# Side-chain swaps in a minibinder against bacterial holo-[acyl-carrier-protein] synthase

Target, holo-[acyl-carrier-protein] synthase: MRIGCDIVQVSKFEEKIHCKEYLLVRIFTEHELASSYSSASLAGRFALKEAVMKALGISAGNWLTIEVVNKPNGKPYCKFLSQEIQHSILGQDVSISHDGDYAMAVSTFILKESYDSQ

Starting binder, 73 residues: QLRPSDFFSLPASERDKLLKEAYKEFIALIKKKGKKVDITEEEFIEEVEALLSLSDDGDFDSIVAALNNNYAN

Predicted structure:
């Protein structure tokens, strides 16, 4: 089992994105940006991508290899561009929480034995 | 290898040296892929610094590699 977590200060994230809007297309897929999320929600989804990268050992800066989607019940779920990673995942559970000026994300993964031996 | 705090704590001349070397490699990669370079050295430096400061657990080399892949594809 793999686990990762991350905390993002929402106001600092918002300031960076406001000053350099092109960062949005470096972090989020076209589908994610089309979903009309608030900047606070985007900060939480950024935290989730950071948490996932820690859990799976994905190299820094590769936020676009992870796409956060919502299940019908509103719960987030991660899709991966790499079919090798996607097919290696037997189970995932992720969560985003907001409190005050902070967003926290946690991710857990159960992986196939061949991937986990890395 | 250089985390954001380590990178930004370097003397300005050392940071500039790293960024200019990274830009030279970036330009070479984009030209090898047969694409036009439409970003200046100053814009590249600004983007690397912005991405590096945004990443919690990033390092200079990983951020530059990710940026290179974004422009090369």
């Amino acid at each position: 089992m793999r686990i990762g977590c991350d905390i993002v200060q929402v106001s600092k994230f918002e300031e960076k994105i406001h000053c350099k809007e092109y960062l949005l297309v470096r972090i989020f897929t076209e589908h994610e940006l089309a979903s009309s999320y608030s900047s606070a929600s985007l900060a939480g989804r950024f935290a989730l991508k950071e948490a996932v990268m820690k859990a799976l050992g994905i190299s820094a800066g590769n936020w676009l290899t992870i796409e956060v989607v919502n299940k019908p019940n509103g719960k987030p779920y991660c899709k991966f561009l790499s079919q090798e990673i996607q097919h290696s995942i037997l189970g995932q559970d992720v969560s985003i929480s907001h409190d005050g000026d902070y967003a926290m994300a946690v991710s857990t993964f159960i992986l196939k034995e061949s991937y986990d031996s890395q | 290898q250089l985390r954001p705090s380590d990178f930004f704590s370097l003397p300005a001349s050392e940071r500039d040296k790293l960024l200019k070397e990274a830009y030279k490699e970036f330009i070479a990669l984009i030209k090898k892929k047969g694409k036009k370079v439409d970003i200046t050295e100053e814009e590249f430096i600004e983007e690397v610094e912005a991405l590096l400061s945004l990443s919690d657990d990033g390092d200079f080399d990983s951020i530059v590699a990710a940026l290179n892949n974004n422009y090369a594809n």

The site is a largely helical surface of the target. Leu23, Ile27, Phe46 and Trp63 offer hydrophobic side chains, Lys16, Lys20 and Arg26 add positive charge, and a loop runs from Ser59 to Asn62.

The starting binder meets this surface mainly with helix 3, whose Ala50, Leu51 and Leu54 lie on the hydrophobic residues while its Glu47 forms a salt bridge with target Arg26. From helix 4, Ile63 and Ala66 rest against the target loop, and Tyr71 hydrogen-bonds to Arg26. In the binder loop between these helices, Asp57 pairs with target Lys54, and Asp56 lies near the target's acidic Asp6 and Glu50.

All structures and changes in binding described here come from computation, and none has been checked by experiment. Swaps are made in the binder, and each variant is compared with the incumbent, the best design up to that point.

## Ser53Gln/Asp59Val

With Ser53Gln/Asp59Val, predicted affinity falls. Position 53, in helix 3, keeps its backbone hydrogen bond to target Lys16, so the longer glutamine adds no new partner. Loop residue Asp59 only grazes target Ala60, and valine has no lasting contact. Although binder Leu67 gains packing against target Arg26, the starting design remains the incumbent, and the cost cannot be assigned to either swap.

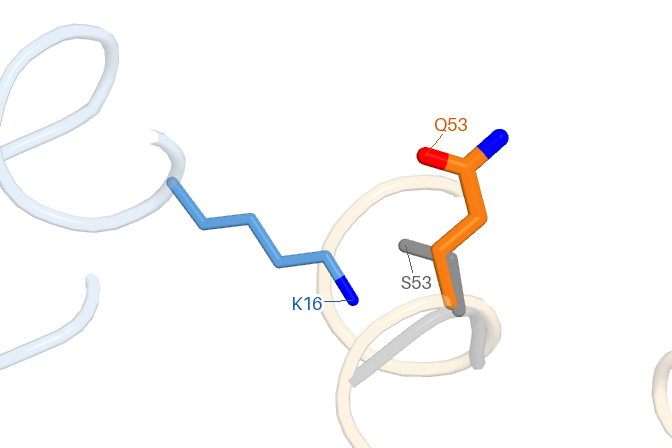
Ser53Gln beside target Lys16, with the old side chain in gray, the new one in orange and target residues in blue. Only one of the repeated predictions is pictured each time, with dashes for its possible hydrogen bonds; the description keeps to bonds found in a majority of the models.

## Lys32Arg

Lys32Arg leaves predicted affinity about the same. Neither side chain at this helix 2 position engages the target, and the swap preserves a long, positively charged residue. Lys32 stays.

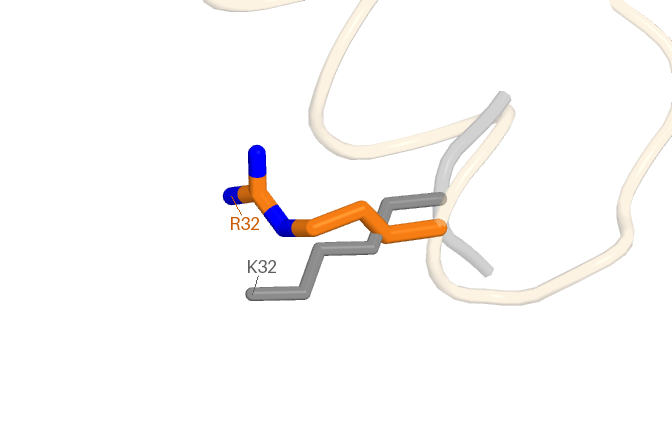
Lys32Arg, with no target residue near enough to be drawn.

## Ser55Tyr/Asp59Tyr

Ser55Tyr/Asp59Tyr brings a large fall in predicted affinity. In the incumbent's loop, Ser55 brushes target Glu50, Ala60 and Trp63, and Asp59 brushes Ala60. The variant cannot be placed reliably on the target, so its contacts are unknown. Aromatic rings may be too bulky for a loop lying this close to the surface, though either tyrosine could be responsible. Both are discarded.

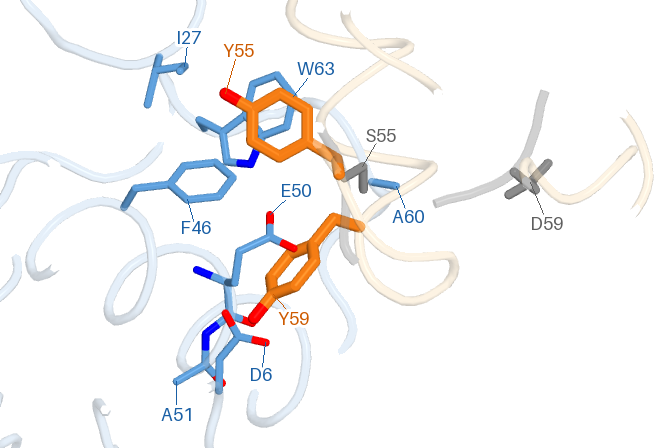
Ser55Tyr/Asp59Tyr laid onto the incumbent's pose, among target residues including Glu50, Ala60 and Trp63.

## Glu46Asn/Leu51Val

Predicted affinity falls steeply for Glu46Asn/Leu51Val. Both positions belong to helix 3, where Glu46 lies against target Lys20 and Leu51 against Leu23, Arg26 and Trp63. The variant yields no trustworthy bound arrangement. Asparagine removes a negative charge beside a lysine, valine has less reach into the hydrophobic patch, and both suit a helix less well than the residues they replace. Any of these effects could contribute, and the incumbent stands.

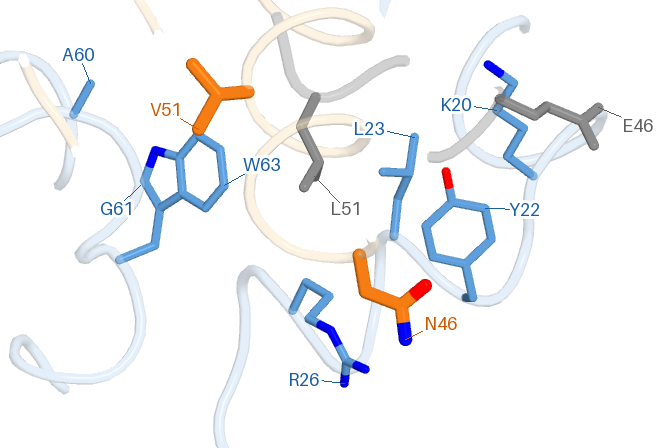
Glu46Asn/Leu51Val with nearby target residues, including Lys20, Leu23, Arg26 and Trp63.

## Ser62Pro/Ala66Glu

For Ser62Pro/Ala66Glu, predicted affinity falls far below the incumbent's. The original helix 4 residues are small and face the target loop, with Ser62 just reaching Ala60 and Ala66 resting on Gly61. After the swaps, the binder's position on the target is uncertain. Proline could distort the helix, and glutamate could crowd the loop, but their effects are not separated. Neither is kept.

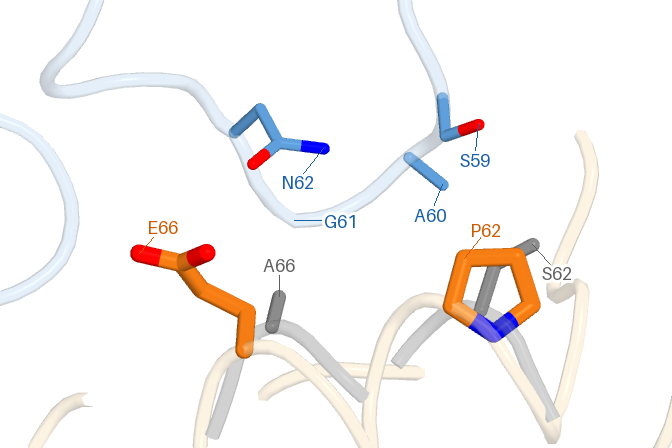
Ser62Pro/Ala66Glu facing target Ser59, Ala60, Gly61 and Asn62.

## Ser5Arg/Asp59Ser

Ser5Arg/Asp59Ser lowers predicted affinity. Position 5, in helix 1, has no stable contact as either residue. Serine at 59 gives up the aspartate's light touch on target Ala60, and binder Ile63 also loses its packing there. The approach of helix 4 may depend on the preceding loop, although an effect of Arg5 cannot be excluded. The incumbent is unchanged.

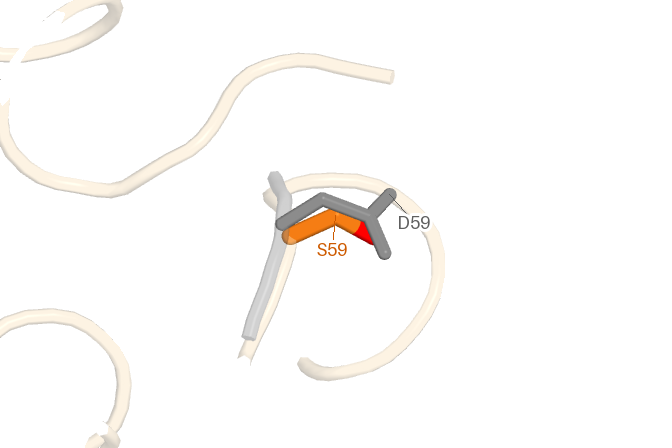
Asp59Ser, with no target residue within drawing range.

## Lys36Pro

Predicted affinity is essentially unchanged by Lys36Pro. The position lies in a binder loop and makes no sustained target contact before or after the swap. The loop appears to tolerate proline's restricted backbone without benefiting from it, and Lys36 is retained.

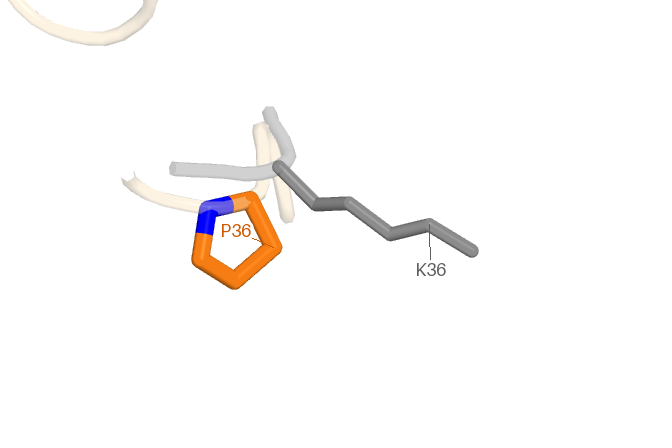
Lys36Pro, with no target residue close enough to appear.

## Pro4Ala/Glu25Asp

With Pro4Ala/Glu25Asp, predicted affinity rises. Position 4 is in helix 1 and position 25 in helix 2, and neither engages the target in either form, so the contacts do not explain the gain. An indirect effect on the binder's fold is possible. This variant becomes the incumbent, and both swaps are carried forward.

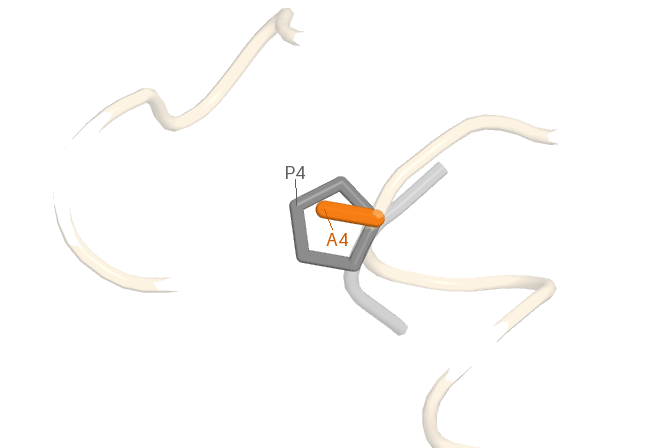
Pro4Ala, with no target residue in its immediate surroundings.

## Ala50Phe/Tyr71Arg

Ala50Phe/Tyr71Arg raises predicted affinity. In the incumbent, Ala50 of helix 3 rests on target Lys20, whereas phenylalanine also reaches Ile17, Leu23 and Ile27. The ring plausibly covers hydrophobic surface that a methyl group leaves open. In helix 4, Arg71 exchanges the tyrosine's hydrogen bond to target Arg26 for packing against it. This brings like charges together, although arginines can stack through their flat guanidinium groups.

Neighbouring binder residues adjust as well. Glu46 leaves target Lys20 and hydrogen-bonds to Tyr22, Glu47 moves its packing from Tyr22 to Leu23, and Leu51 shifts from Leu23 to Ile27. The gain belongs to the pair of swaps, and both enter the new incumbent.

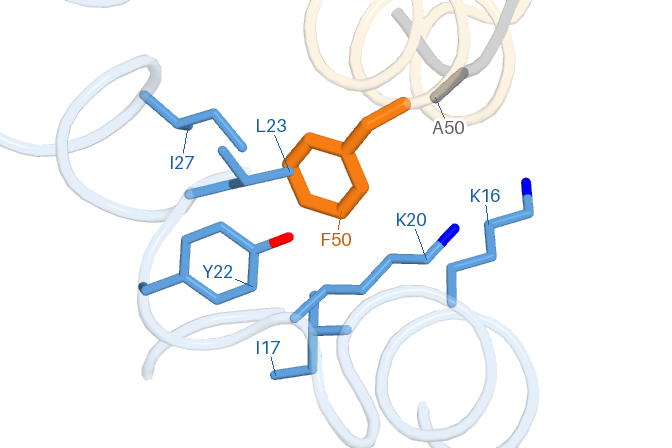
Ala50Phe among target Lys16, Ile17, Lys20, Tyr22, Leu23 and Ile27.

## Phe50Tyr/Leu67His

Predicted affinity falls with Phe50Tyr/Leu67His. Tyrosine keeps the contacts with target Lys20, Leu23 and Ile27 but trades Ile17 for Lys16. Histidine at 67, in helix 4, only skims target Arg26, as leucine does. Elsewhere, binder Leu51 loses target Ile27, Leu54 loses Phe13, and Ser55 loses Trp63. The added hydroxyl may fit the hydrophobic patch poorly and displace helix 3, but the histidine could share the responsibility. Phe50 and Leu67 stay.

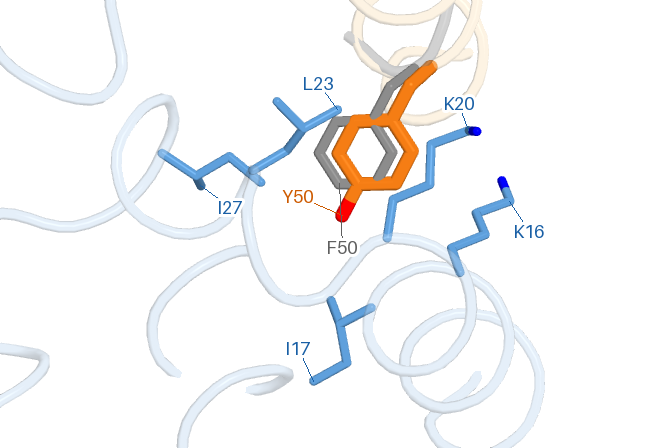
Phe50Tyr with target Lys16, Ile17, Lys20, Leu23 and Ile27.

## Glu47Gln/Leu67Ile

Glu47Gln/Leu67Ile produces a fall in predicted affinity. Glutamine in helix 3 still lies against target Leu23 and now also against Arg26, but a neutral hydrogen bond replaces the salt bridge to that arginine. Isoleucine at 67 loses the faint Arg26 contact, and binder Ile63 comes off target Ala60. Binder Glu46 gains packing on Tyr22, while Asp56 forms a backbone hydrogen bond with target Glu50 at the price of bringing negative charges together. The lost ion pair is a plausible cause, though it is not tested alone. The incumbent holds.

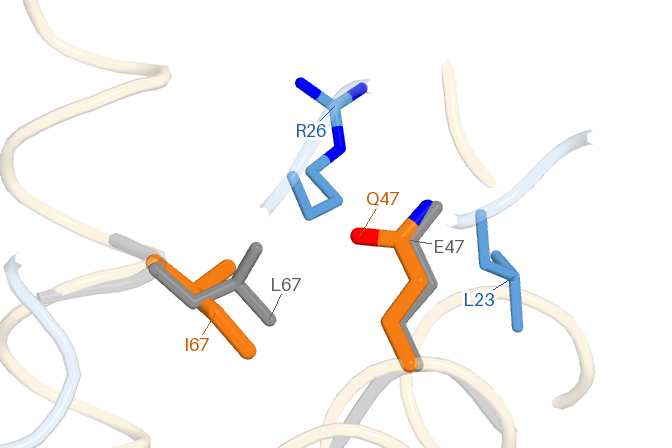
Glu47Gln/Leu67Ile near target Leu23 and Arg26.

## Asp59Lys

On its own, Asp59Lys lowers predicted affinity. Both residues make only a glancing contact with target Ala60, which leaves the result unexplained. Valine, tyrosine and serine at this position also appear in variants that fare worse, each alongside another swap. One inference that fits them all is that the aspartate helps organize the binder's own loop where it leads into helix 4. Asp59 is retained.

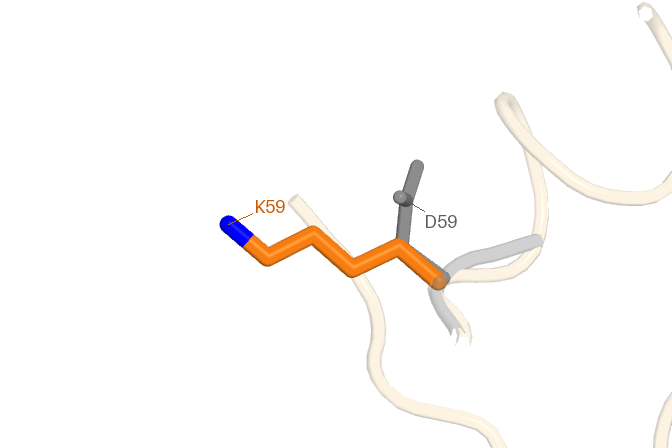
Asp59Lys, with no target residue near enough to be shown.

## Ser62Val

Predicted affinity falls when Ser62Val is introduced. Valine packs against target Ala60, which serine hardly reaches, but binder Leu51 loses its contacts with target Arg26 and Ile27. A branched side chain on helix 4 may prop the binder away from the surface and unseat helix 3. Like the earlier proline, it also lacks serine's hydroxyl. The incumbent keeps Ser62.

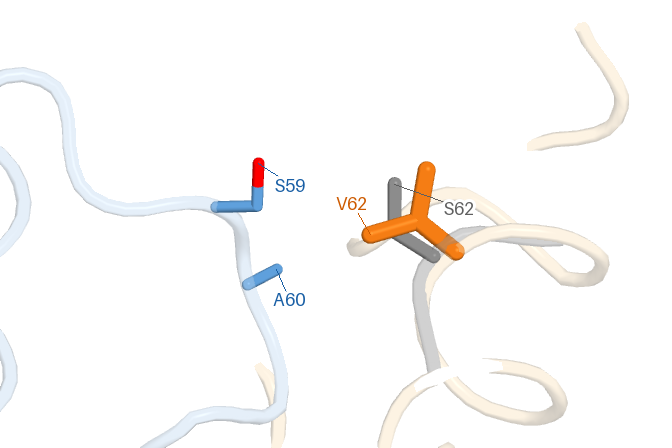
Ser62Val next to target Ser59 and Ala60.

## Arg71Gln

Arg71Gln causes predicted affinity to fall. Glutamine removes the like-charge pairing with target Arg26 but scarcely reaches that residue. Binder Asn70 loses its hydrogen bond to Arg26, Leu51 loses target Ile27, and Asp56 again moves against the acidic target Glu50. The packing offered by the longer arginine, as by the starting tyrosine, appears to matter more than relief from repulsion. Arg71 stays.

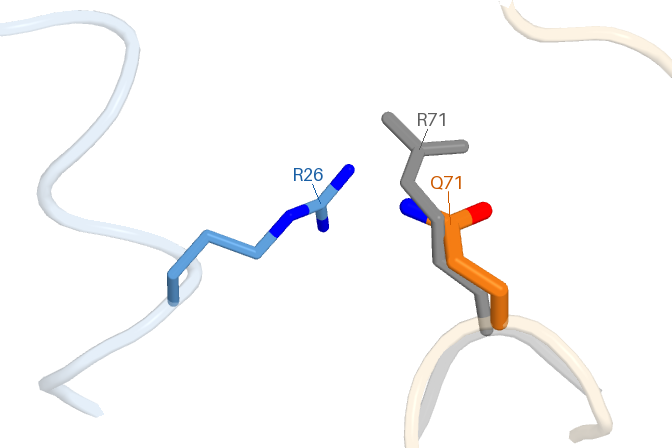
Arg71Gln beside target Arg26.

## Ala66His

Ala66His gives a large fall in predicted affinity. Alanine fits against target Gly61 and Asn62. Histidine keeps Gly61 and adds a hydrogen bond to its backbone, but loses Asn62. Binder Ile63 also separates from target Ala60 and Arg71 no longer packs against Arg26, while Asp56 approaches target Glu50. Together with the earlier glutamate variant, this suggests that helix 4 has little room here and that a new hydrogen bond cannot compensate for crowding. Ala66 is retained.

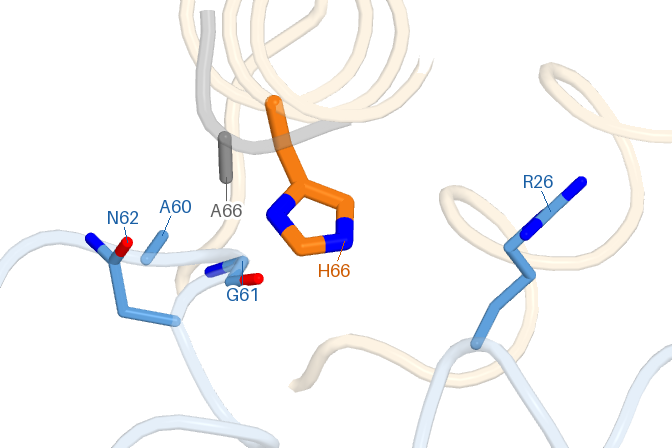
Ala66His with target Arg26, Ala60, Gly61 and Asn62.

## Asp56Pro

Predicted affinity rises with Asp56Pro. Neither the incumbent's aspartate nor the proline has a persistent target contact at this loop position, but binder Ser62 gains a hydrogen bond to the backbone of target Ala60. Proline may stiffen the loop in a shape that seats helix 4 well. It also removes a negative charge that lies near target Glu50 in several earlier designs. The variant becomes the incumbent.

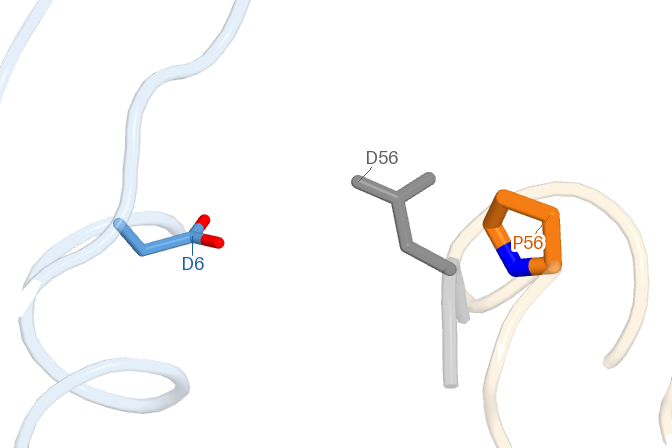
Asp56Pro with target Asp6.

## The resulting design

The best design overall carries Pro4Ala/Glu25Asp/Ala50Phe/Asp56Pro/Tyr71Arg. Its predicted affinity is far above that of the starting binder, and its interface is modelled with confidence.

Final binder: QLRASDFFSLPASERDKLLKEAYKDFIALIKKKGKKVDITEEEFIEEVEFLLSLSPDGDFDSIVAALNNNRAN

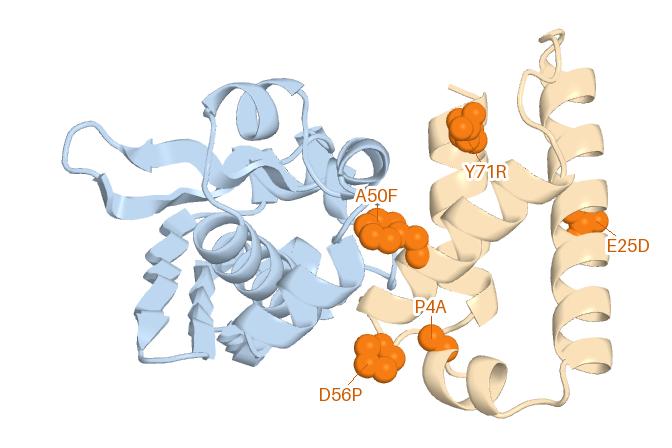
The whole final complex, with the target in pale blue, the binder in pale orange and side chains that differ from the start as orange spheres.

## What this target asks of a binder

The predictions favor a hydrophobic face on binder helix 3. Phe50 covers target Ile17, Lys20 and Leu23; Leu51 meets Arg26, Ile27 and Trp63; and Leu54 reaches Phe13, Lys16, Ile27 and Phe46. Polar contacts border this core, with binder Glu46 hydrogen-bonding to target Tyr22 and Ser53 making a backbone hydrogen bond with Lys16. Variants with tyrosine at 50 or valine at 51 fare worse, though each carries a second swap.

Around target Arg26, the favored arrangement combines an acidic partner at binder position 47, a hydrogen bond from Asn70, and packing from Leu67 and a long side chain at 71. Against the target loop, small residues are preferred at binder positions 62 and 66, letting Ser62 and Ile63 settle on Ala60 and Ala66 on Gly61 and Asn62. In the binder's connecting loop, the predictions favor a small Ser55 against target Trp63, proline at 56 and aspartate at 59.

The changes to avoid, on this computed evidence, are added bulk facing the target loop, replacement of Asp59, and local contacts gained at the expense of helix 3 packing. Negative charge near target Glu50 and loss of the salt bridge to Arg26 also warrant caution.